# Reading a nanobody interface with AlpA

Target, the prophage CP4-57 regulatory protein AlpA from Vibrionaceae: MFLSSPQSSLLRSAQAASVLGVSKATLYKHIQMGILPASIKMGPGSVAWLESELDAVISARIAGYSESDIKELVSQITAQRKLSFKEAK

Starting binder, a 125-residue nanobody: QVQLVESGGGSVQAGGSLRLSCAASGSIYRILGAGWFRQAPGKEREGVAALYSSDGSTYYANSVKGRFTVSLDNAKNTVYLQMNSLKPEDTALYYCAALILGPPSSRGIFLRDYWGQGTQVTVSA

This is the structural model for those sequences.
């Protein structure tokens, strides 16, 4: 799946907040609200965000998705993390 | 509902060029990413080229770098693969795939990968 491809940029919290145009506090609040995808664990004490997943949410906001549609989109993004580029058959 | 349809396949001599097209139709707001995969007889399907719309970044398999170019025409919702300096080893069934964001109210399927049915490329020595 292109969304979860290893080629997608991995962003730390400051970078993720910057891409979204919000503070780090707002980033985490929006994740808690279910309107942004949660981070991916990269190892002990290490997390990252996929730029492709954040772009999907930004694009949906531009498209005029309602908040409930954004929450459903985020759920679909999270469910698709089980697939990879190699497993997209 | 979205359909991807590949075209532009065919037979060509080694050293020749082909341009594959993949036209996406249906409920599409934006193609977020697209790519080409190929499967030769007796081999596993492999990724050939990919493009991400967010930053225009592209990725290529080592075997095709410098010879193949992937591109996207957003106005036509069409993904292309320009294939130059073709080799017999490039002979395969070529598949298009795209990650597509639907418009609002897409019946709850807002984001999904879609696949085409494939187009045959045959390169003779």
């Amino acid at each position: 799946m292109f969304l979860s491809s290893p080629q997608s940029s991995l962003l730390r919290s400051a970078q993720a907040a910057s891409v979204l145009g919000v503070s780090k506090a707002t980033l985490y609040k929006h994740i808690q609200m279910g309107i942004l995808p949660a981070s991916i664990k990269m190892g002990p004490g290490s997390v990252a965000w996929l730029e492709s997943e954040l772009d999907a949410v930004i694009s949906a906001r531009i498209a005029g998705y309602s908040e409930s549609d954004i929450k459903e989109l985020v759920s679909q993004i999270t469910a698709q993390r089980k697939l990879s580029f190699k497993e997209a058959k | 509902q979205v359909q991807l349809v590949e075209s532009g396949g065919g037979s060509v001599q080694a050293g020749g060029s082909l341009r594959l097209s993949c036209a996406a139709s249906g409920s599409i707001y934006r193609i977020l990413g697209a790519g080409w995969f190929r499967q030769a007889p007796g081999k596993e399907r492999e990724g050939v080229a990919a493009l991400y719309s967010s930053d225009g970044s592209t990725y290529y398999a080592n075997s095709v770098k410098g010879r193949f170019t992937v591109s996207l025409d957003n106005a036509k919702n069409t993904v292309y693969l320009q294939m130059n300096s073709l080799k017999p080893e490039d002979t395969a069934l070529y598949y298009c795939a795209a990650l597509i964001l639907g418009p609002p109210s897409s019946r709850g399927i807002f984001l999904r990968d879609y696949w085409g049915q494939g187009t045959q490329v045959t390169v003779s020595a």

The starting site spans the target's N-terminus, a helical stretch from Glu51 to Ala63, the loop at Tyr65, and a helix from Asp69 to Gln80. All three binder loops, CDR1, CDR2 and CDR3, take part. Numbering is sequential along each chain, not an antibody scheme. Edited residues belong to the binder, and the residues they touch belong to the target.

Every structure and binding verdict here is computed, and none is measured.

## The edges of the site

Q: Round 1 tries Y29P/G102R/G108R/D113E. Tyr29 rests on Ala63, the backbones of Gly102 and Gly108 hydrogen-bond to Tyr65 and Gln76 respectively, and Asp113 grazes Met1 and Phe2. In deciding what to keep, should we expect weaker binding than the starting design's?

A: Yes, predicted binding is worse, so the start stays. Pro29 still meets Ala63, both backbone bonds survive, and Glu113 packs on Met1. Binder Pro104 loses Ala63, but the contacts single out no culprit.

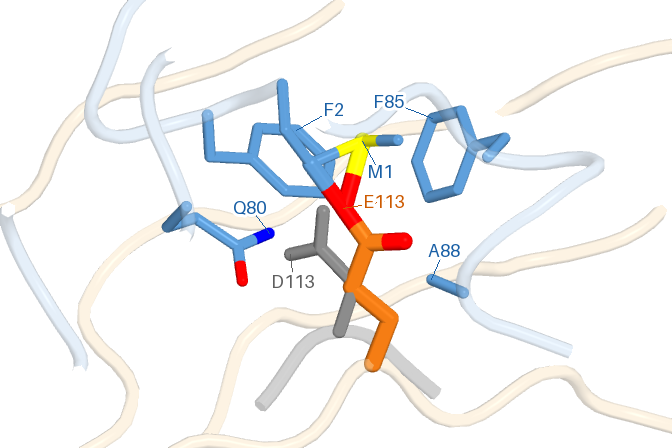
D113E near target Met1 and Phe2, with the old side chain gray, the new one orange and target residues blue. Dashes in these pictures mark polar contacts in a single prediction; the text follows the consensus of the predictions, so the two can differ.

Q: Round 2 tries S54G/D113E. Ser54 lies against target Asp55, and Asp113 skims the N-terminus. Is this a predicted upgrade?

A: No, it is a sideways move and is not kept. Gly54 largely lets go of Asp55, while Glu113 reaches Phe2. Neither contact seems decisive.

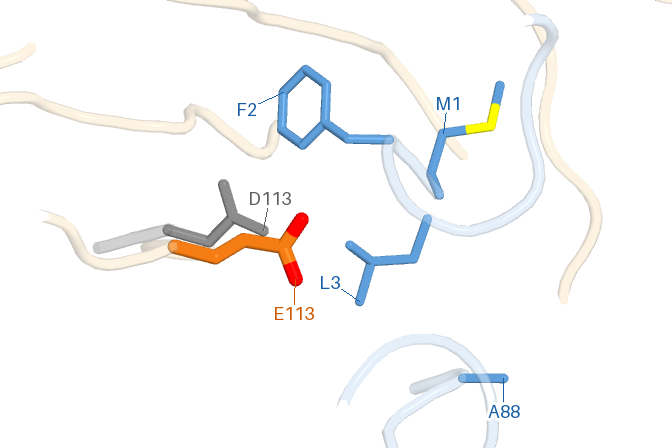
D113E beside target Met1, Phe2 and Leu3.

Q: Round 3 tries D113E alone, where Asp113 brushes Met1 and Phe2. True or false: it costs predicted binding.

A: False; predicted binding is retained, and the start stays. Glu113 packs on both residues, but a longer acid probably offers little to these nonpolar side chains.

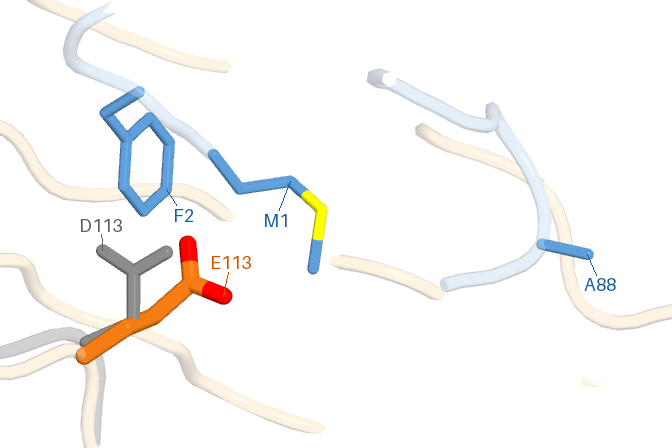
D113E with target Met1, Phe2 and Ala88.

Q: Round 4 tries Y29L, replacing the ring that sits on Ala63. Should we expect this variant to bind worse?

A: No, it is predicted to bind better and becomes the best design so far. Leu29 keeps Ala63, and a compact nonpolar side chain may suit that small residue. Elsewhere, binder Ser54 gains Glu51 and Ser52, and binder Asp55 bonds to Ser9, although CDR3 sheds some packing.

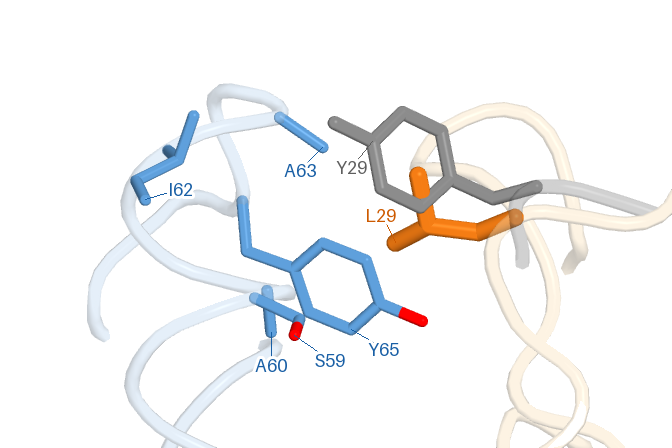
Y29L near target Ile62, Ala63 and Tyr65.

## The acidic helix and the Tyr65 loop

Q: Round 5 tries D55N/L99W. Binder Asp55 hydrogen-bonds to Ser9 but sits near the like-charged Glu51, and Leu99 touches Leu3. Is this a predicted upgrade on the best design so far?

A: Yes, and both edits join Y29L. Asn55 bonds to Ser9 and Glu51, plausibly turning repulsion into attraction. Trp99 packs on Met1, Ser52 and Glu53 and hydrogen-bonds to Gln80, which leucine's side chain cannot do. Either edit, or both, could explain the gain.

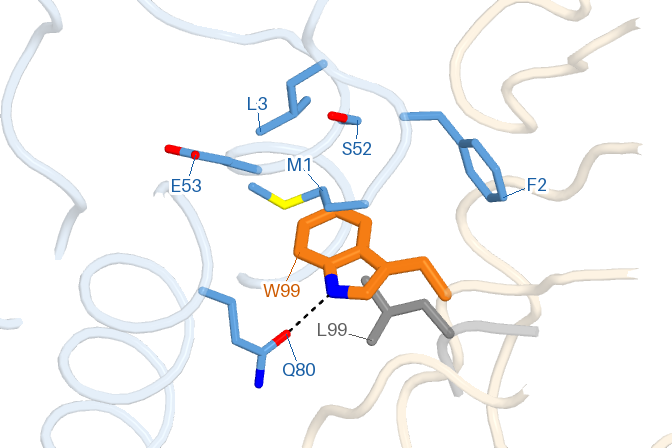
L99W among target Met1, Ser52, Glu53 and Gln80.

Q: Round 6 tries G102R, where Gly102 makes a backbone bond to Tyr65. True or false: predicted binding suffers.

A: False; it is about the same, and the edit is set aside. Arg102 keeps the bond, presumably because a main-chain contact needs no particular side chain.

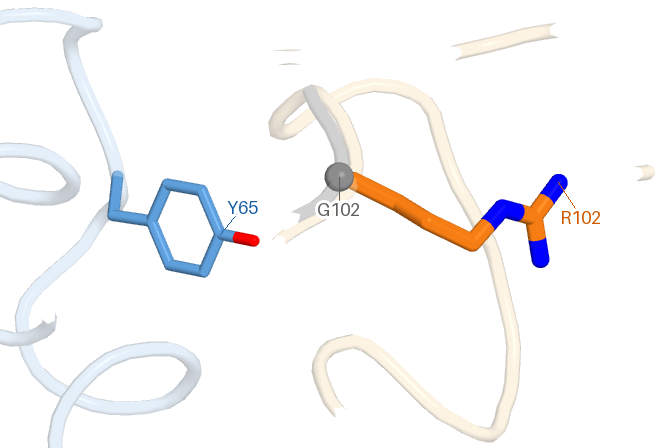
G102R beside target Tyr65.

## CDR3 and its neighbors along the helices

Q: Round 7 tries R30F/A50F/Y59E/F110T. Arg30 forms a salt bridge with target Asp55, Ala50 touches Phe2, and Tyr59 packs on and bonds to Gln7. Phe110 lies across Tyr65, Asp69, Glu72, Leu73 and Gln76. Should we expect weaker binding than the best design so far?

A: Yes, far weaker in the prediction, so it is dropped. The binder shifts: Phe30 packs on Ser52, Asp55 and Ala56, Phe50 and Glu59 meet Phe85, and Thr110 makes only a backbone bond to Tyr65. Losing the salt bridge and the broad aromatic contact probably hurts, though neither loss is isolated.

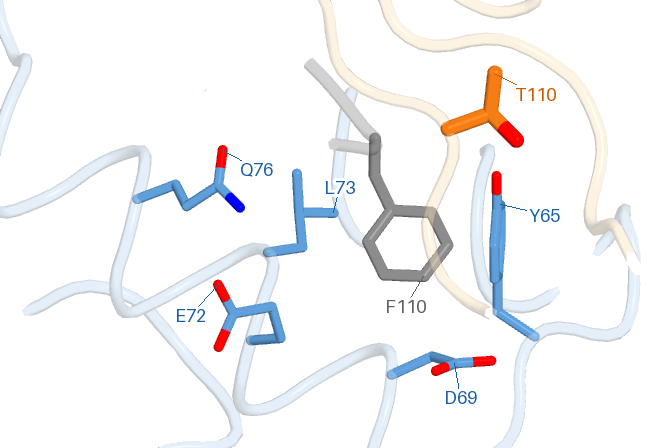
F110T with target Tyr65, Leu73 and Gln76.

Q: Round 8 tries G33D/F110L/L111G/R112S. Gly33 has no steady partner, and Phe110 covers the patch from Tyr65 to Gln76. Leu111 packs on Leu73, Ile77 and Gln80, with backbone bonds to Gln76 and Gln80, while Arg112 grazes Gln80. Is this a predicted upgrade?

A: No, it is a large downgrade and is discarded. The model cannot place the binder reliably, so there are no contacts to read. Shrinking two adjacent hydrophobic residues is a plausible cause, as is adding an acid near an acidic helix.

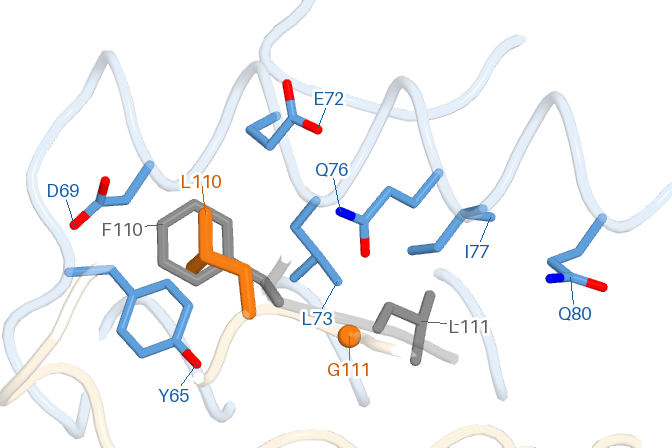
F110L/L111G with target Tyr65, Leu73, Gln76 and Ile77.

Q: Round 9 tries G33Q/G102R. Gly33 makes no lasting contact, and Gly102's backbone bonds to Tyr65. True or false: predicted binding drops.

A: False; it holds level, and the pair is not kept. Gln33 packs on Phe2 and hydrogen-bonds to Ser52, and Arg102 preserves the backbone bond. Binder Asn55 loses Ser9 and binder Tyr59 loses Gln7, so gains and losses may cancel.

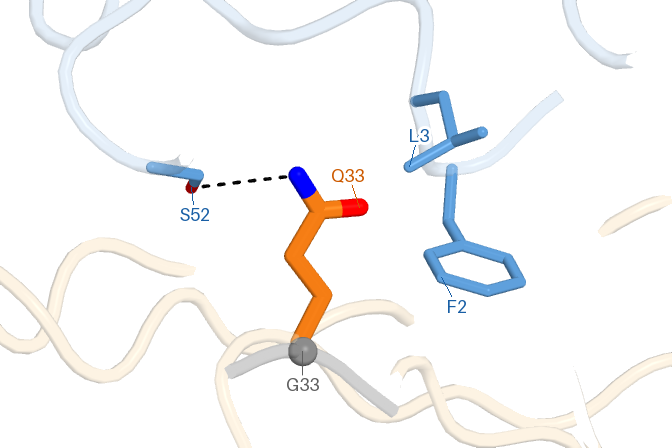
G33Q near target Phe2, Leu3 and Ser52.

Q: Round 10 tries L29R/L111Y. Leu29 touches Ala63, and Leu111 nestles against Leu73, Ile77 and Gln80. Should we expect this variant to bind worse?

A: Yes, it is predicted to be far worse and is dropped. Arg29 still meets Ala63. Tyr111 reaches Ala56 as well but loses the backbone bond to Gln80, and binder Trp99 loses Met1 and Ser52. The ring may crowd the site, or arginine may suit the nonpolar Ala63 poorly.

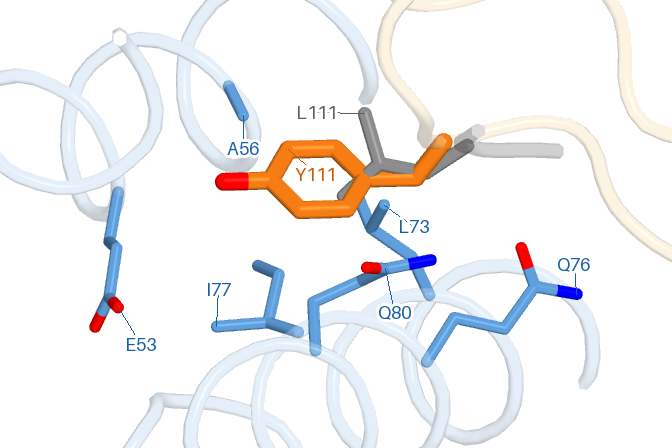
L111Y among target Ala56, Leu73, Ile77 and Gln80.

## Around target Asp55 and Gln76

Q: Round 11 tries L32R, where Leu32 packs on target Asp55 and Ala56. Is this a predicted upgrade?

A: No, it is a steep downgrade, with no dependable binding arrangement, and Leu32 stays. Despite the nearby acid, this spot probably needs a modest hydrophobic side chain against Ala56 and cannot accommodate a long charged one.

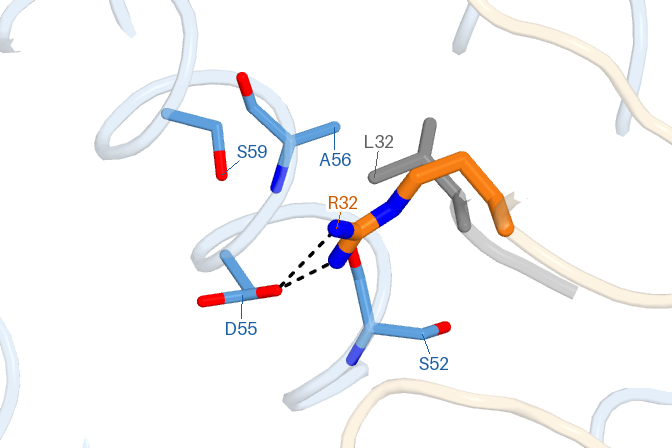
L32R near target Asp55, Ala56 and Ser59.

Q: Round 12 tries R30K/N55S/W99F/R112S. Arg30 pairs with target Asp55, and Asn55 bonds to Ser9 and Glu51. Trp99 touches Met1, Ser52 and Glu53 and bonds to Gln80, which Arg112 only skims. True or false: predicted binding is lost.

A: True, by a wide margin, so none is kept. Lys30 preserves the salt bridge, but Ser55 hardly reaches its partners and Ser112 has no steady contact. Phe99 packs on Leu3 and Gln80 without the hydrogen bond. These individually mild substitutions may together remove too many polar links.

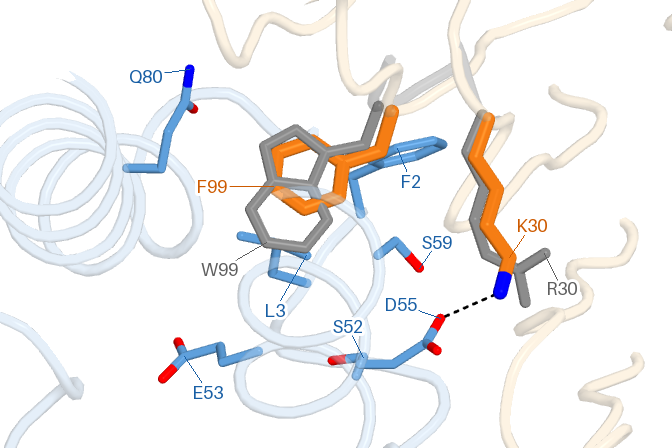
W99F and R30K with target Leu3, Glu53, Asp55 and Gln80.

Q: Round 13 tries S54N. Ser54 packs on target Glu51 and Asp55, and its backbone bonds to the latter. Should we expect weaker binding?

A: Yes, predicted binding is worse, and Ser54 stays. Asn54 keeps the packing and bonds to Glu51, but the backbone bond to Asp55 disappears. The larger side chain may fit this turn less well.

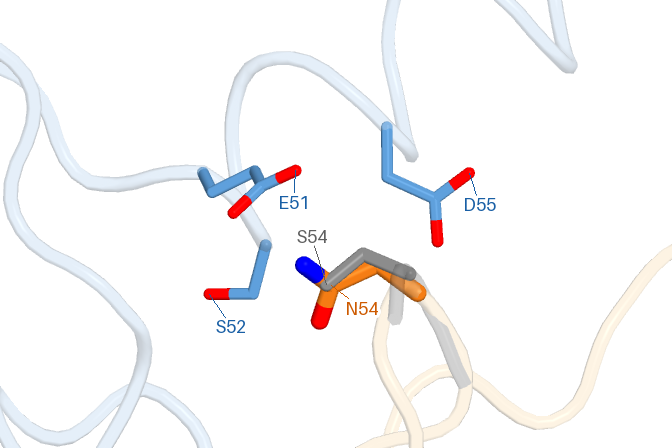
S54N beside target Glu51, Ser52 and Asp55.

Q: Round 14 tries I109T, where Ile109 just grazes Gln76. Is this a predicted upgrade?

A: No, it is a sideways move and is left behind. Thr109 touches Gln76 just as lightly, suggesting that this side chain does little at the interface.

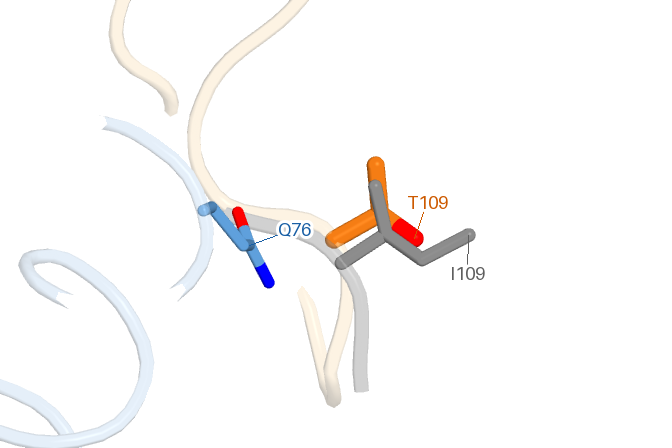
I109T next to target Gln76.

Q: Round 15 tries L32F/Y59S/G102L/F110M. Leu32 rests on target Asp55 and Ala56, Tyr59 holds Gln7, Gly102 bonds to Tyr65, and Phe110 spans the patch around Leu73. True or false: this costs predicted binding.

A: True; the predicted loss is large, no reliable complex emerges, and the variant is dropped. Positions 32 and 110 are the likeliest suspects given earlier rounds, but blame cannot be assigned.

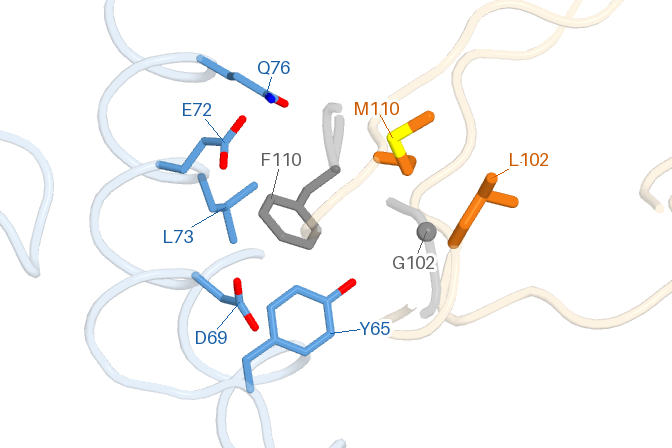
F110M and G102L with target Tyr65, Glu72, Leu73 and Gln76.

Q: Round 16 tries G33Q/S54G/G102R/I109D. Gly33 lacks a steady partner, Ser54 contacts target Glu51 and Asp55, Gly102 bonds to Tyr65, and Ile109 brushes Gln76. Should we expect weaker binding than the best design so far?

A: No, it is predicted to bind better, and all four edits are kept. Gln33 bonds to Ser52, Arg102 keeps Tyr65, Gly54 makes only slight contact, and Asp109 has no steady partner. Binder Ser53 now bonds to target Asp55, and binder Asn55 trades Ser9 for the backbone of Ser8. Glycine may let CDR2 settle differently, but the first three edits already appeared in neutral variants and I109D is untested alone, so the credit goes to the combination.

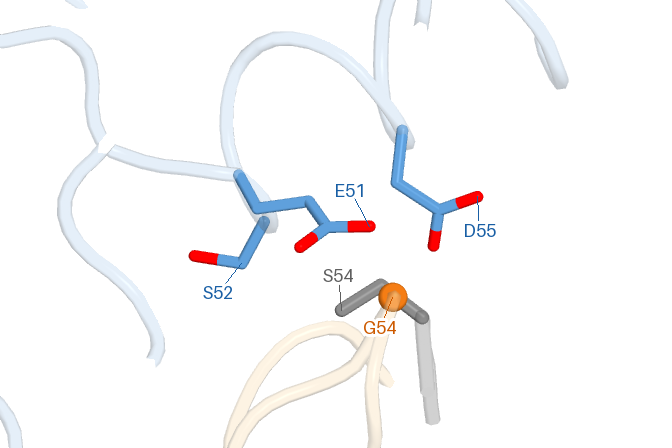
S54G beside target Glu51, Ser52 and Asp55.

## What AlpA wants from a binder

The overall best design carries Y29L/G33Q/S54G/D55N/L99W/G102R/I109D. It is predicted to bind far better than the start, with a confidently modelled interface.

Final sequence: QVQLVESGGGSVQAGGSLRLSCAASGSILRILQAGWFRQAPGKEREGVAALYSGNGSTYYANSVKGRFTVSLDNAKNTVYLQMNSLKPEDTALYYCAAWILRPPSSRGDFLRDYWGQGTQVTVSA

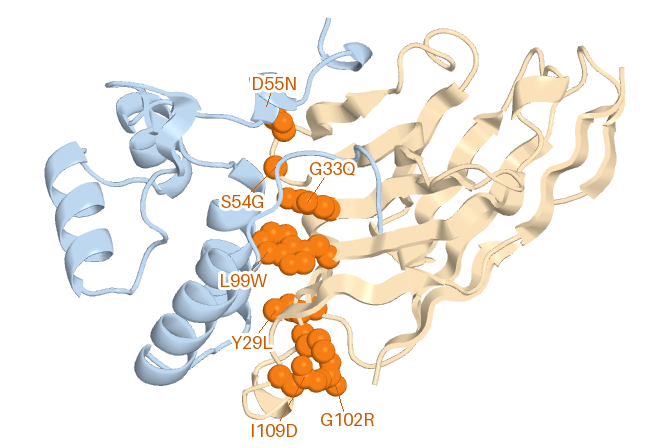
The final complex, with the target pale blue, the binder pale orange and side chains that differ from the start as orange spheres.

The predictions favor a hydrophobic CDR3 core. Binder Phe110 covers the patch from Tyr65 to Gln76, Leu111 fits against Leu73 and Ile77, and Leu101 meets Ala56 and Leu73. Backbone bonds tie this loop to target Tyr65, Gln76 and Gln80. Binder Trp99 adds a broad ring and a hydrogen bond to Gln80. At the margin, binder Phe37, Ala50 and Tyr59 pack on Phe85, and binder Asp113 pairs with Lys82.

Along the target's acidic helix, they favor leucines at binder positions 29 and 32, against Ala63 and Ala56. Polar partners complete the fit: binder Arg30 for target Asp55, a neutral Asn55 for target Glu51, and a small residue at binder position 54. Binder positions 102, 109 and 113 tolerate some change.

The predictions argue against arginine at binder position 32 and asparagine at 54. Every variant that replaces Phe110 or Leu111 also fares far worse, though always alongside other edits, so both are best left in place.